Target, a DUF2007 domain-containing protein from Bacillota: MRKLQTQDIFNTFRIIKKANLKEEIKPIIKMAGSGELNIEDVGIEGILGVIEIMTESKAEQAIYEVLSGPFEMDPAKIRHMDLIELAANLETLSKENDLKRFFTLLAGLLSKK

Starting design, a 70-residue minibinder: MSLKERKKAKLEKMFRKAINAYFDADGEDEFDAIGDIFAAFASGLDDGLSLLEVLGIFIKVLIQVLKERN

Predicted structure:
């Protein structure tokens, strides 16, 4: 695992701008209306529920591509990572980096003003 | 209510506002709402919540908004 770099900010921004996120979450909207999303407990299990619904979406692939840089792994390896290992890697990323600043910079790039 | 519970409640309100703005928006205003989601992530981390706590709250609120809008 490596520290976040300037390229990670711009790669994340580019991926967000190119994704059609509303189209990618339509299956989630449909399942929410059917009551199939009954995940009231948040955390790892909630994350898994959303990932399963987004399976094979461009948004799912975009998440793995964003993480592949700092994790130093192929996106395919991240896709098949078990949830405990994913949570541990996210915790390590958070501890070794200033994620507050990273998200603040992303928010600024996405803002019209 | 505890301090941590107040910080989580504040974050839930921020996410709810930004997520609803995202689904209400057309075109370029969608990116402003996504930016507000990332600003909420930053706010939660600044308040001392862990990344996994912030992410979990985001997913919870996203599901709630999706259910409300359908």
């Amino acid at each position: 695992m490596r520290k976040l770099q300037t390229q990670d900010i711009f790669n994340t921004f580019r991926i967000i701008k190119k994704a059609n996120l509303k189209e990618e979450i339509k299956p989630i909207i449909k399942m929410a209306g059917s009551g199939e999303l009954n995940i009231e407990d948040v955390g790892i299990e909630g994350i898994l529920g959303v990932i399963e619904i987004m399976t094979e979406s461009k948004a799912e692939q975009a998440i793995y591509e964003v993480l592949s840089g700092p994790f130093e792994m192929d996106p395919a390896k991240i896709r098949h990572m078990d949830l405990i290992e994913l949570a541990a890697n996210l915790e390590t990323l958070s501890k070794e980096n200033d994620l507050k600043r990273f998200f603040t910079l992303l928010a600024g790039l996405l803002s019209k003003k | 209510m505890s301090l941590k519970e107040r910080k989580k409640a504040k974050l839930e309100k921020m996410f709810r506002k930004a997520i609803n703005a995202y689904f209400d928006a057309d075109g370029e205003d969608e990116f402003d709402a996504i930016g507000d989601i990332f600003a909420a992530f930053a706010s939660g981390l600044d308040d001392g919540l862990s990344l996994l706590e912030v992410l979990g709250i985001f997913i919870k609120v996203l599901i709630q908004v999706l259910k409300e809008r359908n």

The site was a largely hydrophobic, helical surface with lysines at its edges. The binder's second helix lay across target Ile16, Phe103, Leu106, Ala107 and Leu110, near Lys17, Lys100 and Lys112. Its first helix met target Lys22 and Ile25, and its third ran from target Leu90 past Val50 to Ile29. All structures and binding outcomes here were computed, and none came from an experiment.

## Mutant 1

Y22F/L45A/D46E/K60I was predicted to bind far more weakly than the starting design, which remained the current lead. No reliable pose emerged, so only the old contacts offered clues. Binder Leu45 had rested on target Leu99, Lys100 and Phe103, beside a salt bridge from binder Asp46 to that lysine. Alanine would cover much less of this patch, a plausible cost, although the substitutions were not separated.

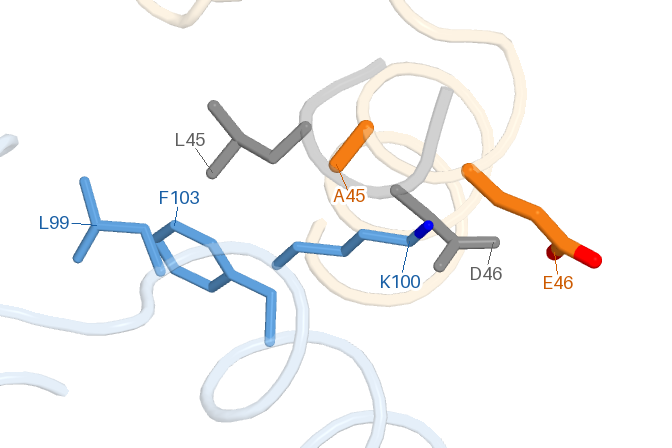
L45A/D46E beside target Leu99, Lys100 and Phe103, with old side chains gray, new ones orange and target residues blue. In every panel, a dashed line is a polar contact in that particular model; the text counts only contacts that most of the models share.

## Mutant 2

Y22F/F31Y/G35A/L66A was predicted to strengthen binding and became the current lead. Binder Phe22 gave up the tyrosine's hydrogen bond to the target Lys22 backbone but now packed against Leu21 and Ile25 as well. Binder Tyr31 stayed on target Ile16 and Lys17, left Leu110, and gained a hydrogen bond to the Lys17 backbone. Where glycine had only grazed the target, binder Ala35 settled against Ala107, Leu110 and Ser111; alanine also favors a helix. Binder Ala66 still reached target Ile29.

Together these gains apparently outweighed losses elsewhere, including the salt bridge from binder Glu30 to target Lys22.

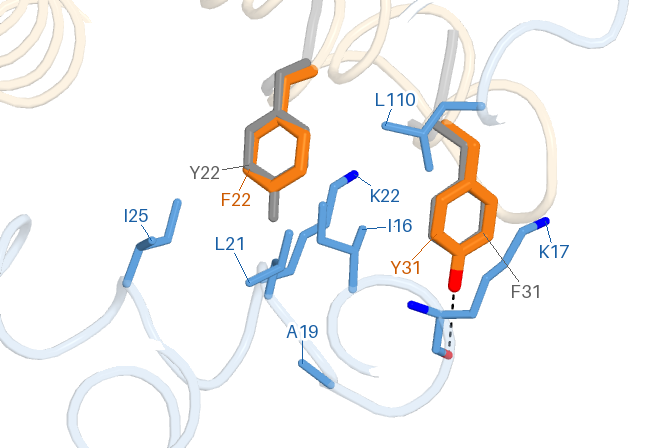
Y22F/F31Y with target Ile16, Lys17, Leu21, Lys22 and Ile25.

## Mutant 3

With E28H/D32E/A42V/E53K, the modelled interaction got much weaker, and the binder had no dependable placement. Binder Glu28 had touched target Lys112, and binder Asp32 had hydrogen-bonded to its backbone. Histidine removed a negative charge there, while glutamate changed the reach of the other. Valine also put a branched side chain where binder Ala42 met target Lys100. Any of these could have contributed; binder Glu53 had made no lasting contact.

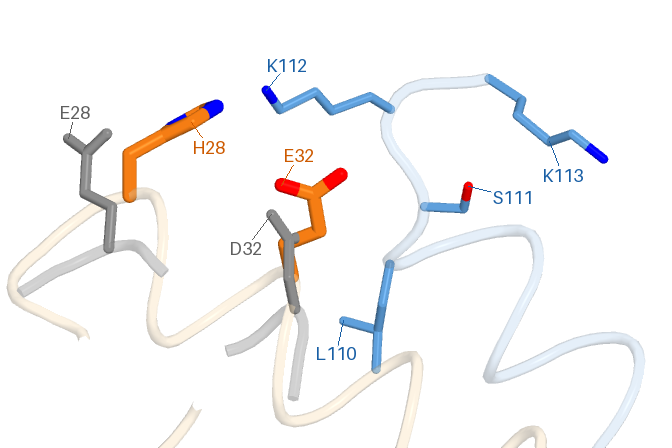
D32E/E28H near target Leu110, Ser111, Lys112 and Lys113.

## Mutant 4

F22L/F23L/Y31R/F38N was predicted to be severely damaging. It removed aromatic rings across the interface and left no credible pose. Binder Phe38 had lain among target Ile16, Phe103, Leu106, Ala107 and Leu110, a nonpolar setting poorly suited to asparagine. Arginine at binder position 31 would also have brought positive charge toward target Lys17. Both were likely liabilities, though neither was tested alone.

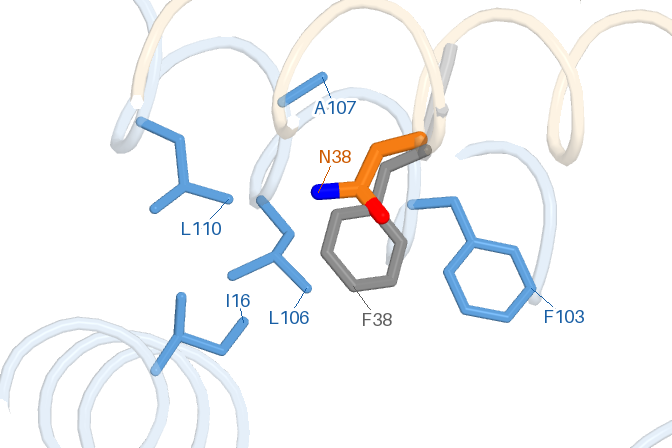
F38N overlaid on the earlier design's pose, among target Ile16, Phe103, Leu106, Ala107 and Leu110.

## Mutant 5

Predicted binding was stronger for M1S/F23L/E28D, which took over as the current lead. Binder Leu23 kept the phenylalanine's contact with target Ile29, lost Ile25, and made a backbone hydrogen bond to Lys22. Binder Asp28 formed a salt bridge with target Lys112, which the glutamate had merely touched in the previous lead. The shorter acid may have held its charge in a better position. Binder residue 1 had no stable target contact either way, and no substitution could be credited individually.

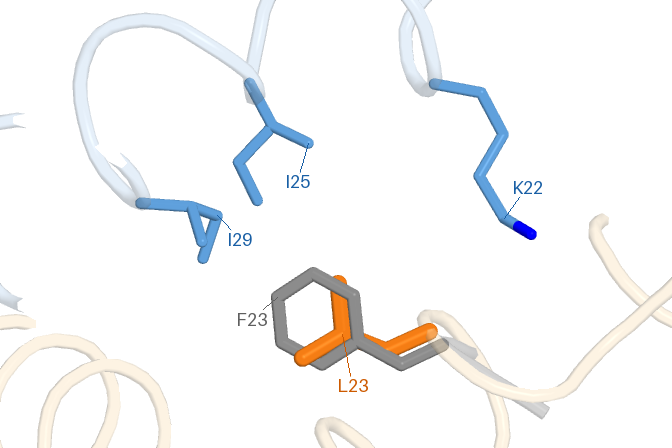
F23L beside target Lys22, Ile25 and Ile29.

## Mutant 6

L23Y/E30Q/F41W was predicted to be tolerated, with no real change, so the current lead stayed. Binder Tyr23 reproduced the leucine's contacts with target Lys22 and Ile29, and binder Trp41 lay against target Phe103 as phenylalanine had. Binder Gln30, like the glutamate, only brushed target Leu21 and Lys22. The larger rings seemed to fit without finding new partners.

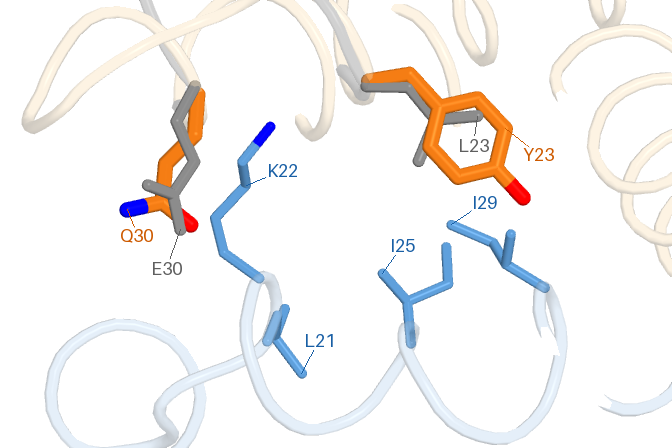
L23Y/E30Q with target Leu21, Lys22, Ile25 and Ile29.

## Mutant 7

A25D/A35V/F41Y was predicted to weaken binding sharply, and no convincing complex formed in the model. Binder Ala35 had sat close against target Ala107, Leu110 and Ser111, so valine may have been too bulky. Tyrosine at binder position 41 added a hydroxyl near target Phe103. Binder Ala25 had bonded to target Lys22 through its backbone, which aspartate could in principle still do.

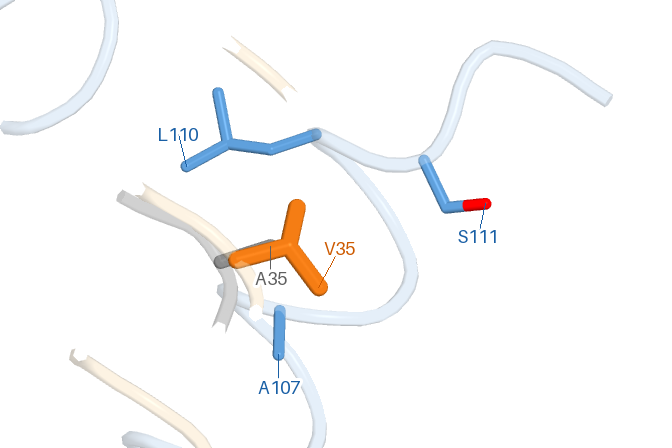
A35V against target Ala107, Leu110 and Ser111.

## Mutant 8

For K7Y/L23F/L52F/A66L, predicted binding was far weaker. The pose became uncertain, and the old contacts did not explain why. Binder Phe23 and Leu66 had both been accommodated in the starting design, and binder Lys7 had no persistent target contact. Phenylalanine added bulk where binder Leu52 met target Ala87 and Glu91, but the fault may have lain in the combination.

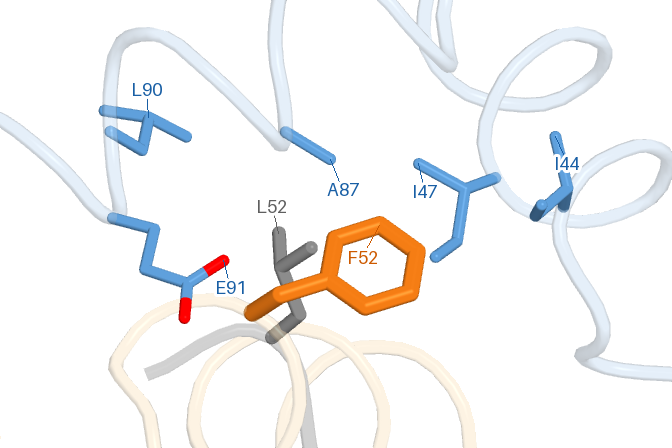
L52F near target Ile47, Ala87, Leu90 and Glu91.

## Mutant 9

The modelled interaction got much weaker with F22Q/Y31D/F38L/A42W, which lacked a trustworthy pose. Polar side chains replaced the binder rings that had covered target Leu21 and Ile25, and Ile16 and Lys17. Leucine kept binder position 38 hydrophobic but probably filled less of the space beside target Phe103. Tryptophan, meanwhile, demanded far more room than binder Ala42 had occupied next to target Lys100.

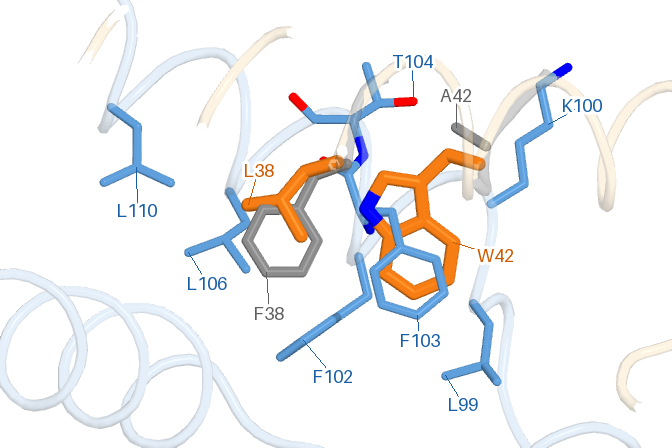
F38L/A42W superimposed on the earlier design's pose, with target Lys100, Phe103, Leu106 and Leu110.

## Mutant 10

D32F/F41Y/A42S was predicted to be highly damaging, and its binding mode was unresolved. Phenylalanine could not offer the side-chain hydrogen bond that binder Asp32 had made to the target Lys112 backbone. The other substitutions put hydroxyls beside target Phe103 and Lys100. F41Y had now appeared twice in heavily weakened predictions, which made it suspect without isolating it.

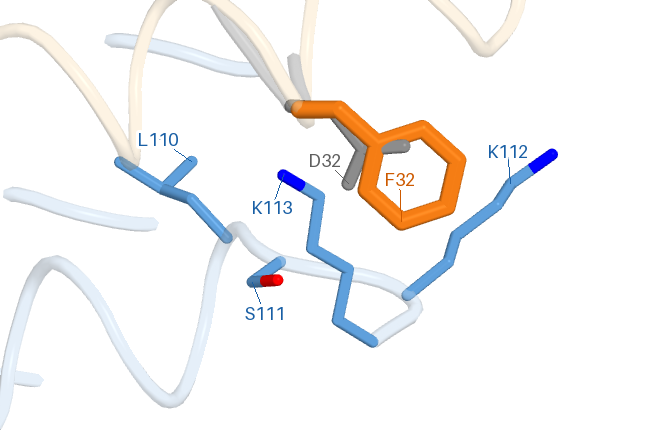
D32F placed on the earlier design's pose, near target Ser111, Lys112 and Lys113.

## Mutant 11

E30M/F38W/I59T/K60Q was predicted to weaken binding. Binder Trp38 retained most of the phenylalanine's partners but lost target Leu110, which binder Ile34 picked up. Binder Thr59 left target Val50 for Ile39 and Gly49, and binder Gln60 moved from target Val42 to Ile39. Binder Met30 gained packing on target Lys22, but binder Tyr31 lost its hydrogen bond to the target Lys17 backbone. These shifts suggested a less exact fit, whether from the larger ring, the more polar third helix, or both.

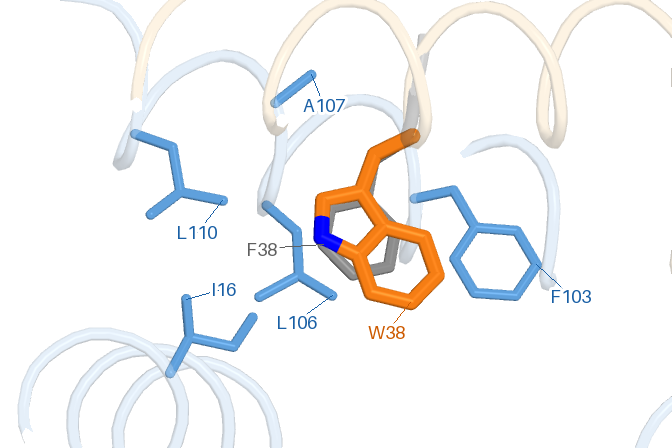
F38W among target Ile16, Phe103, Leu106, Ala107 and Leu110.

## Mutant 12

Predicted binding was essentially unchanged by E30D/L51V/L52F, and the current lead was kept. Binder Val51 only skimmed target Ser94 and Leu99, whereas leucine had packed against these, Leu90 and Phe103. Binder Phe52 took up target Leu90 in place of Ala87 and Glu91, perhaps compensating. Binder Asp30 made no lasting contact, and binder Leu23 lost its hydrogen bond, but binder Asp29 gained one to the target Leu21 backbone. Phenylalanine could therefore fit at position 52, at least beside a smaller neighbor.

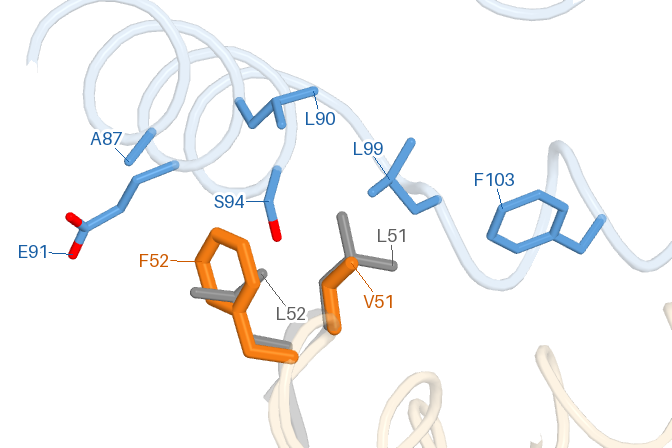
L52F/L51V with target Ala87, Leu90, Glu91, Ser94, Leu99 and Phe103.

## Mutant 13

L23N/F38Y/L45G was predicted to weaken binding greatly, leaving the complex poorly defined. Tyrosine brought a hydroxyl into the hydrophobic surroundings of binder Phe38, where it may have lacked a partner. Glycine removed the binder side chain covering target Leu99, Lys100 and Phe103, and could also have loosened the helix. Asparagine was a poor chemical match for target Ile29, which binder Leu23 had touched.

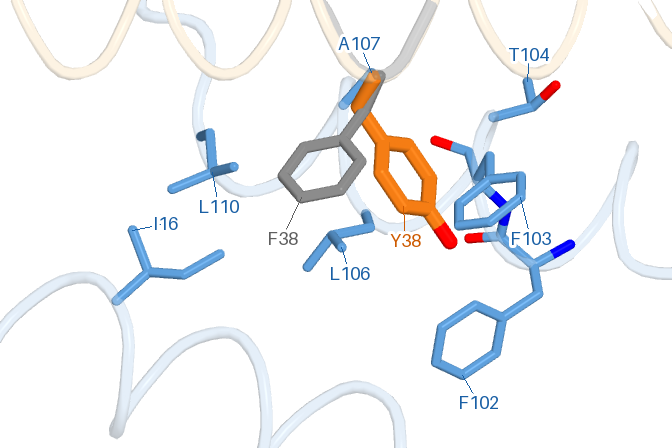
F38Y overlaid on the earlier design's pose, with target Ile16, Phe103, Leu106, Ala107 and Leu110.

## Mutant 14

Much weaker binding was predicted for A35Q/A42V/I57E, again without a settled pose. Both binder alanines grew, one facing target Ala107, Leu110 and Ser111 and the other Lys100. As in earlier mutants that enlarged them, crowding was a reasonable inference. Glutamate also put a charge where binder Ile57 had rested on target Val42.

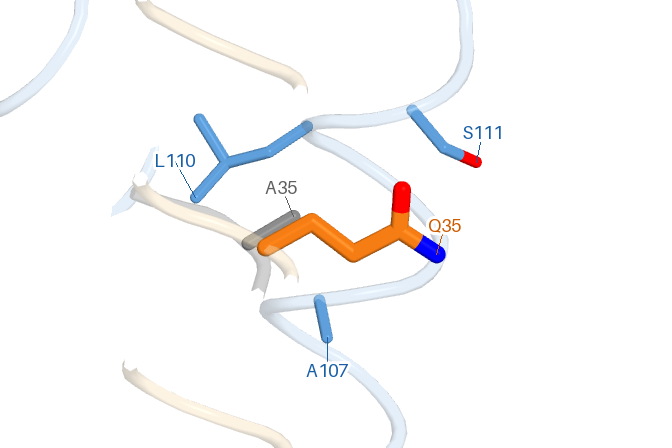
A35Q beside target Ala107, Leu110 and Ser111.

## Mutant 15

F41I/L45Q/K60E/L62I made the modelled interaction far weaker, and no pose could be assigned with confidence. Binder Phe41 and Leu45 had both lain against target Phe103, so losing the ring and making the leucine polar probably eroded the same patch. The mutant also reversed the charge of binder Lys60, by target Val42, and reshaped binder Leu62, by target Ile25.

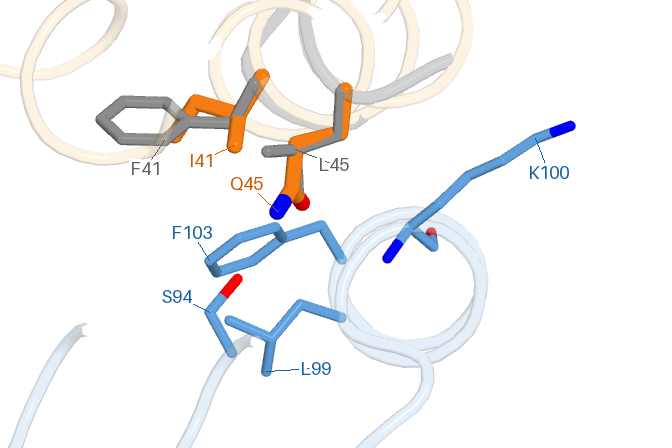
L45Q/F41I superimposed on the earlier design's pose, near target Ser94, Leu99, Lys100 and Phe103.

## Mutant 16

A25M/Y31K/D32N was predicted to be damaging. Binder Met25 and Asn32 preserved the hydrogen bonds to target Lys22 and Lys112. Binder Lys31, however, lost the tyrosine's packing and hydrogen bond and sat close to the like charge of target Lys17, making it the likeliest cause. Binder Leu23 and Ile34 also lost target Ile29 and Ile16, respectively. New salt bridges from binder Asp26 and Glu30 to target Lys22 apparently did not compensate.

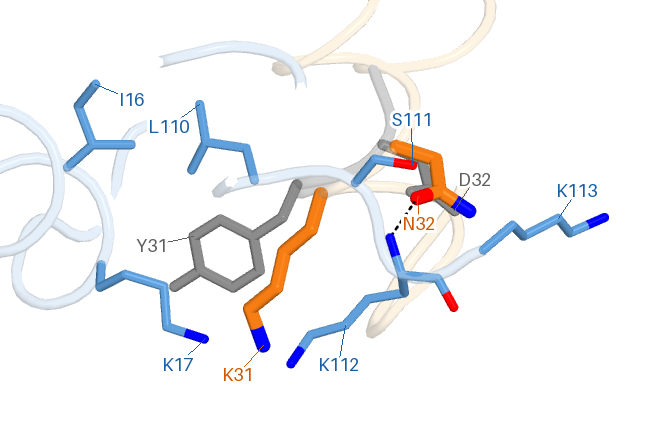
D32N/Y31K with target Ile16, Lys17, Leu110 and Lys112.

## The resulting design

The best design overall was mutant 5, carrying M1S/Y22F/F23L/E28D/F31Y/G35A/L66A. It had a confidently modelled interface and was predicted to bind far more strongly than the starting design.

Final sequence: SSLKERKKAKLEKMFRKAINAFLDADGDDEYDAIADIFAAFASGLDDGLSLLEVLGIFIKVLIQVAKERN

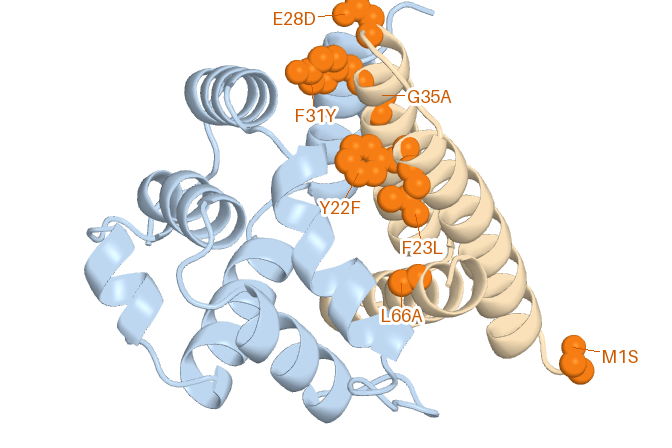
The final complex, with the target pale blue, the binder pale orange and side chains that differ from the start as orange spheres.

## What the target wanted

Because substitutions always came in groups, these preferences were inferred. The predictions favored a closely fitted hydrophobic face on the binder's second helix. At its center was Phe38, among target Ile16, Phe103, Leu106, Ala107 and Leu110; every mutant replacing it fared worse. Binder Leu45 and either phenylalanine or tryptophan at 41 covered target Phe103, while alanine suited the close approaches at binder positions 35 and 42.

Around this core, the predictions favored binder Phe22 against target Leu21 and Ile25, and binder Tyr31 against target Ile16 and Lys17. Binder Asp28 and Asp46 paired with target Lys112 and Lys100, and a short polar side chain at binder position 32 reached the target Lys112 backbone. On the third helix, hydrophobic residues such as binder Ile57 and Ile59 met target Val42 and Val50. Binder positions 23, 30, 51 and 52 allowed some variation.

The predictions argued against enlarging binder positions 35 or 42, shrinking 45, introducing polar groups at 38 or 45, using tyrosine at 41, and placing a charge at 31, where lysine ended up beside target Lys17.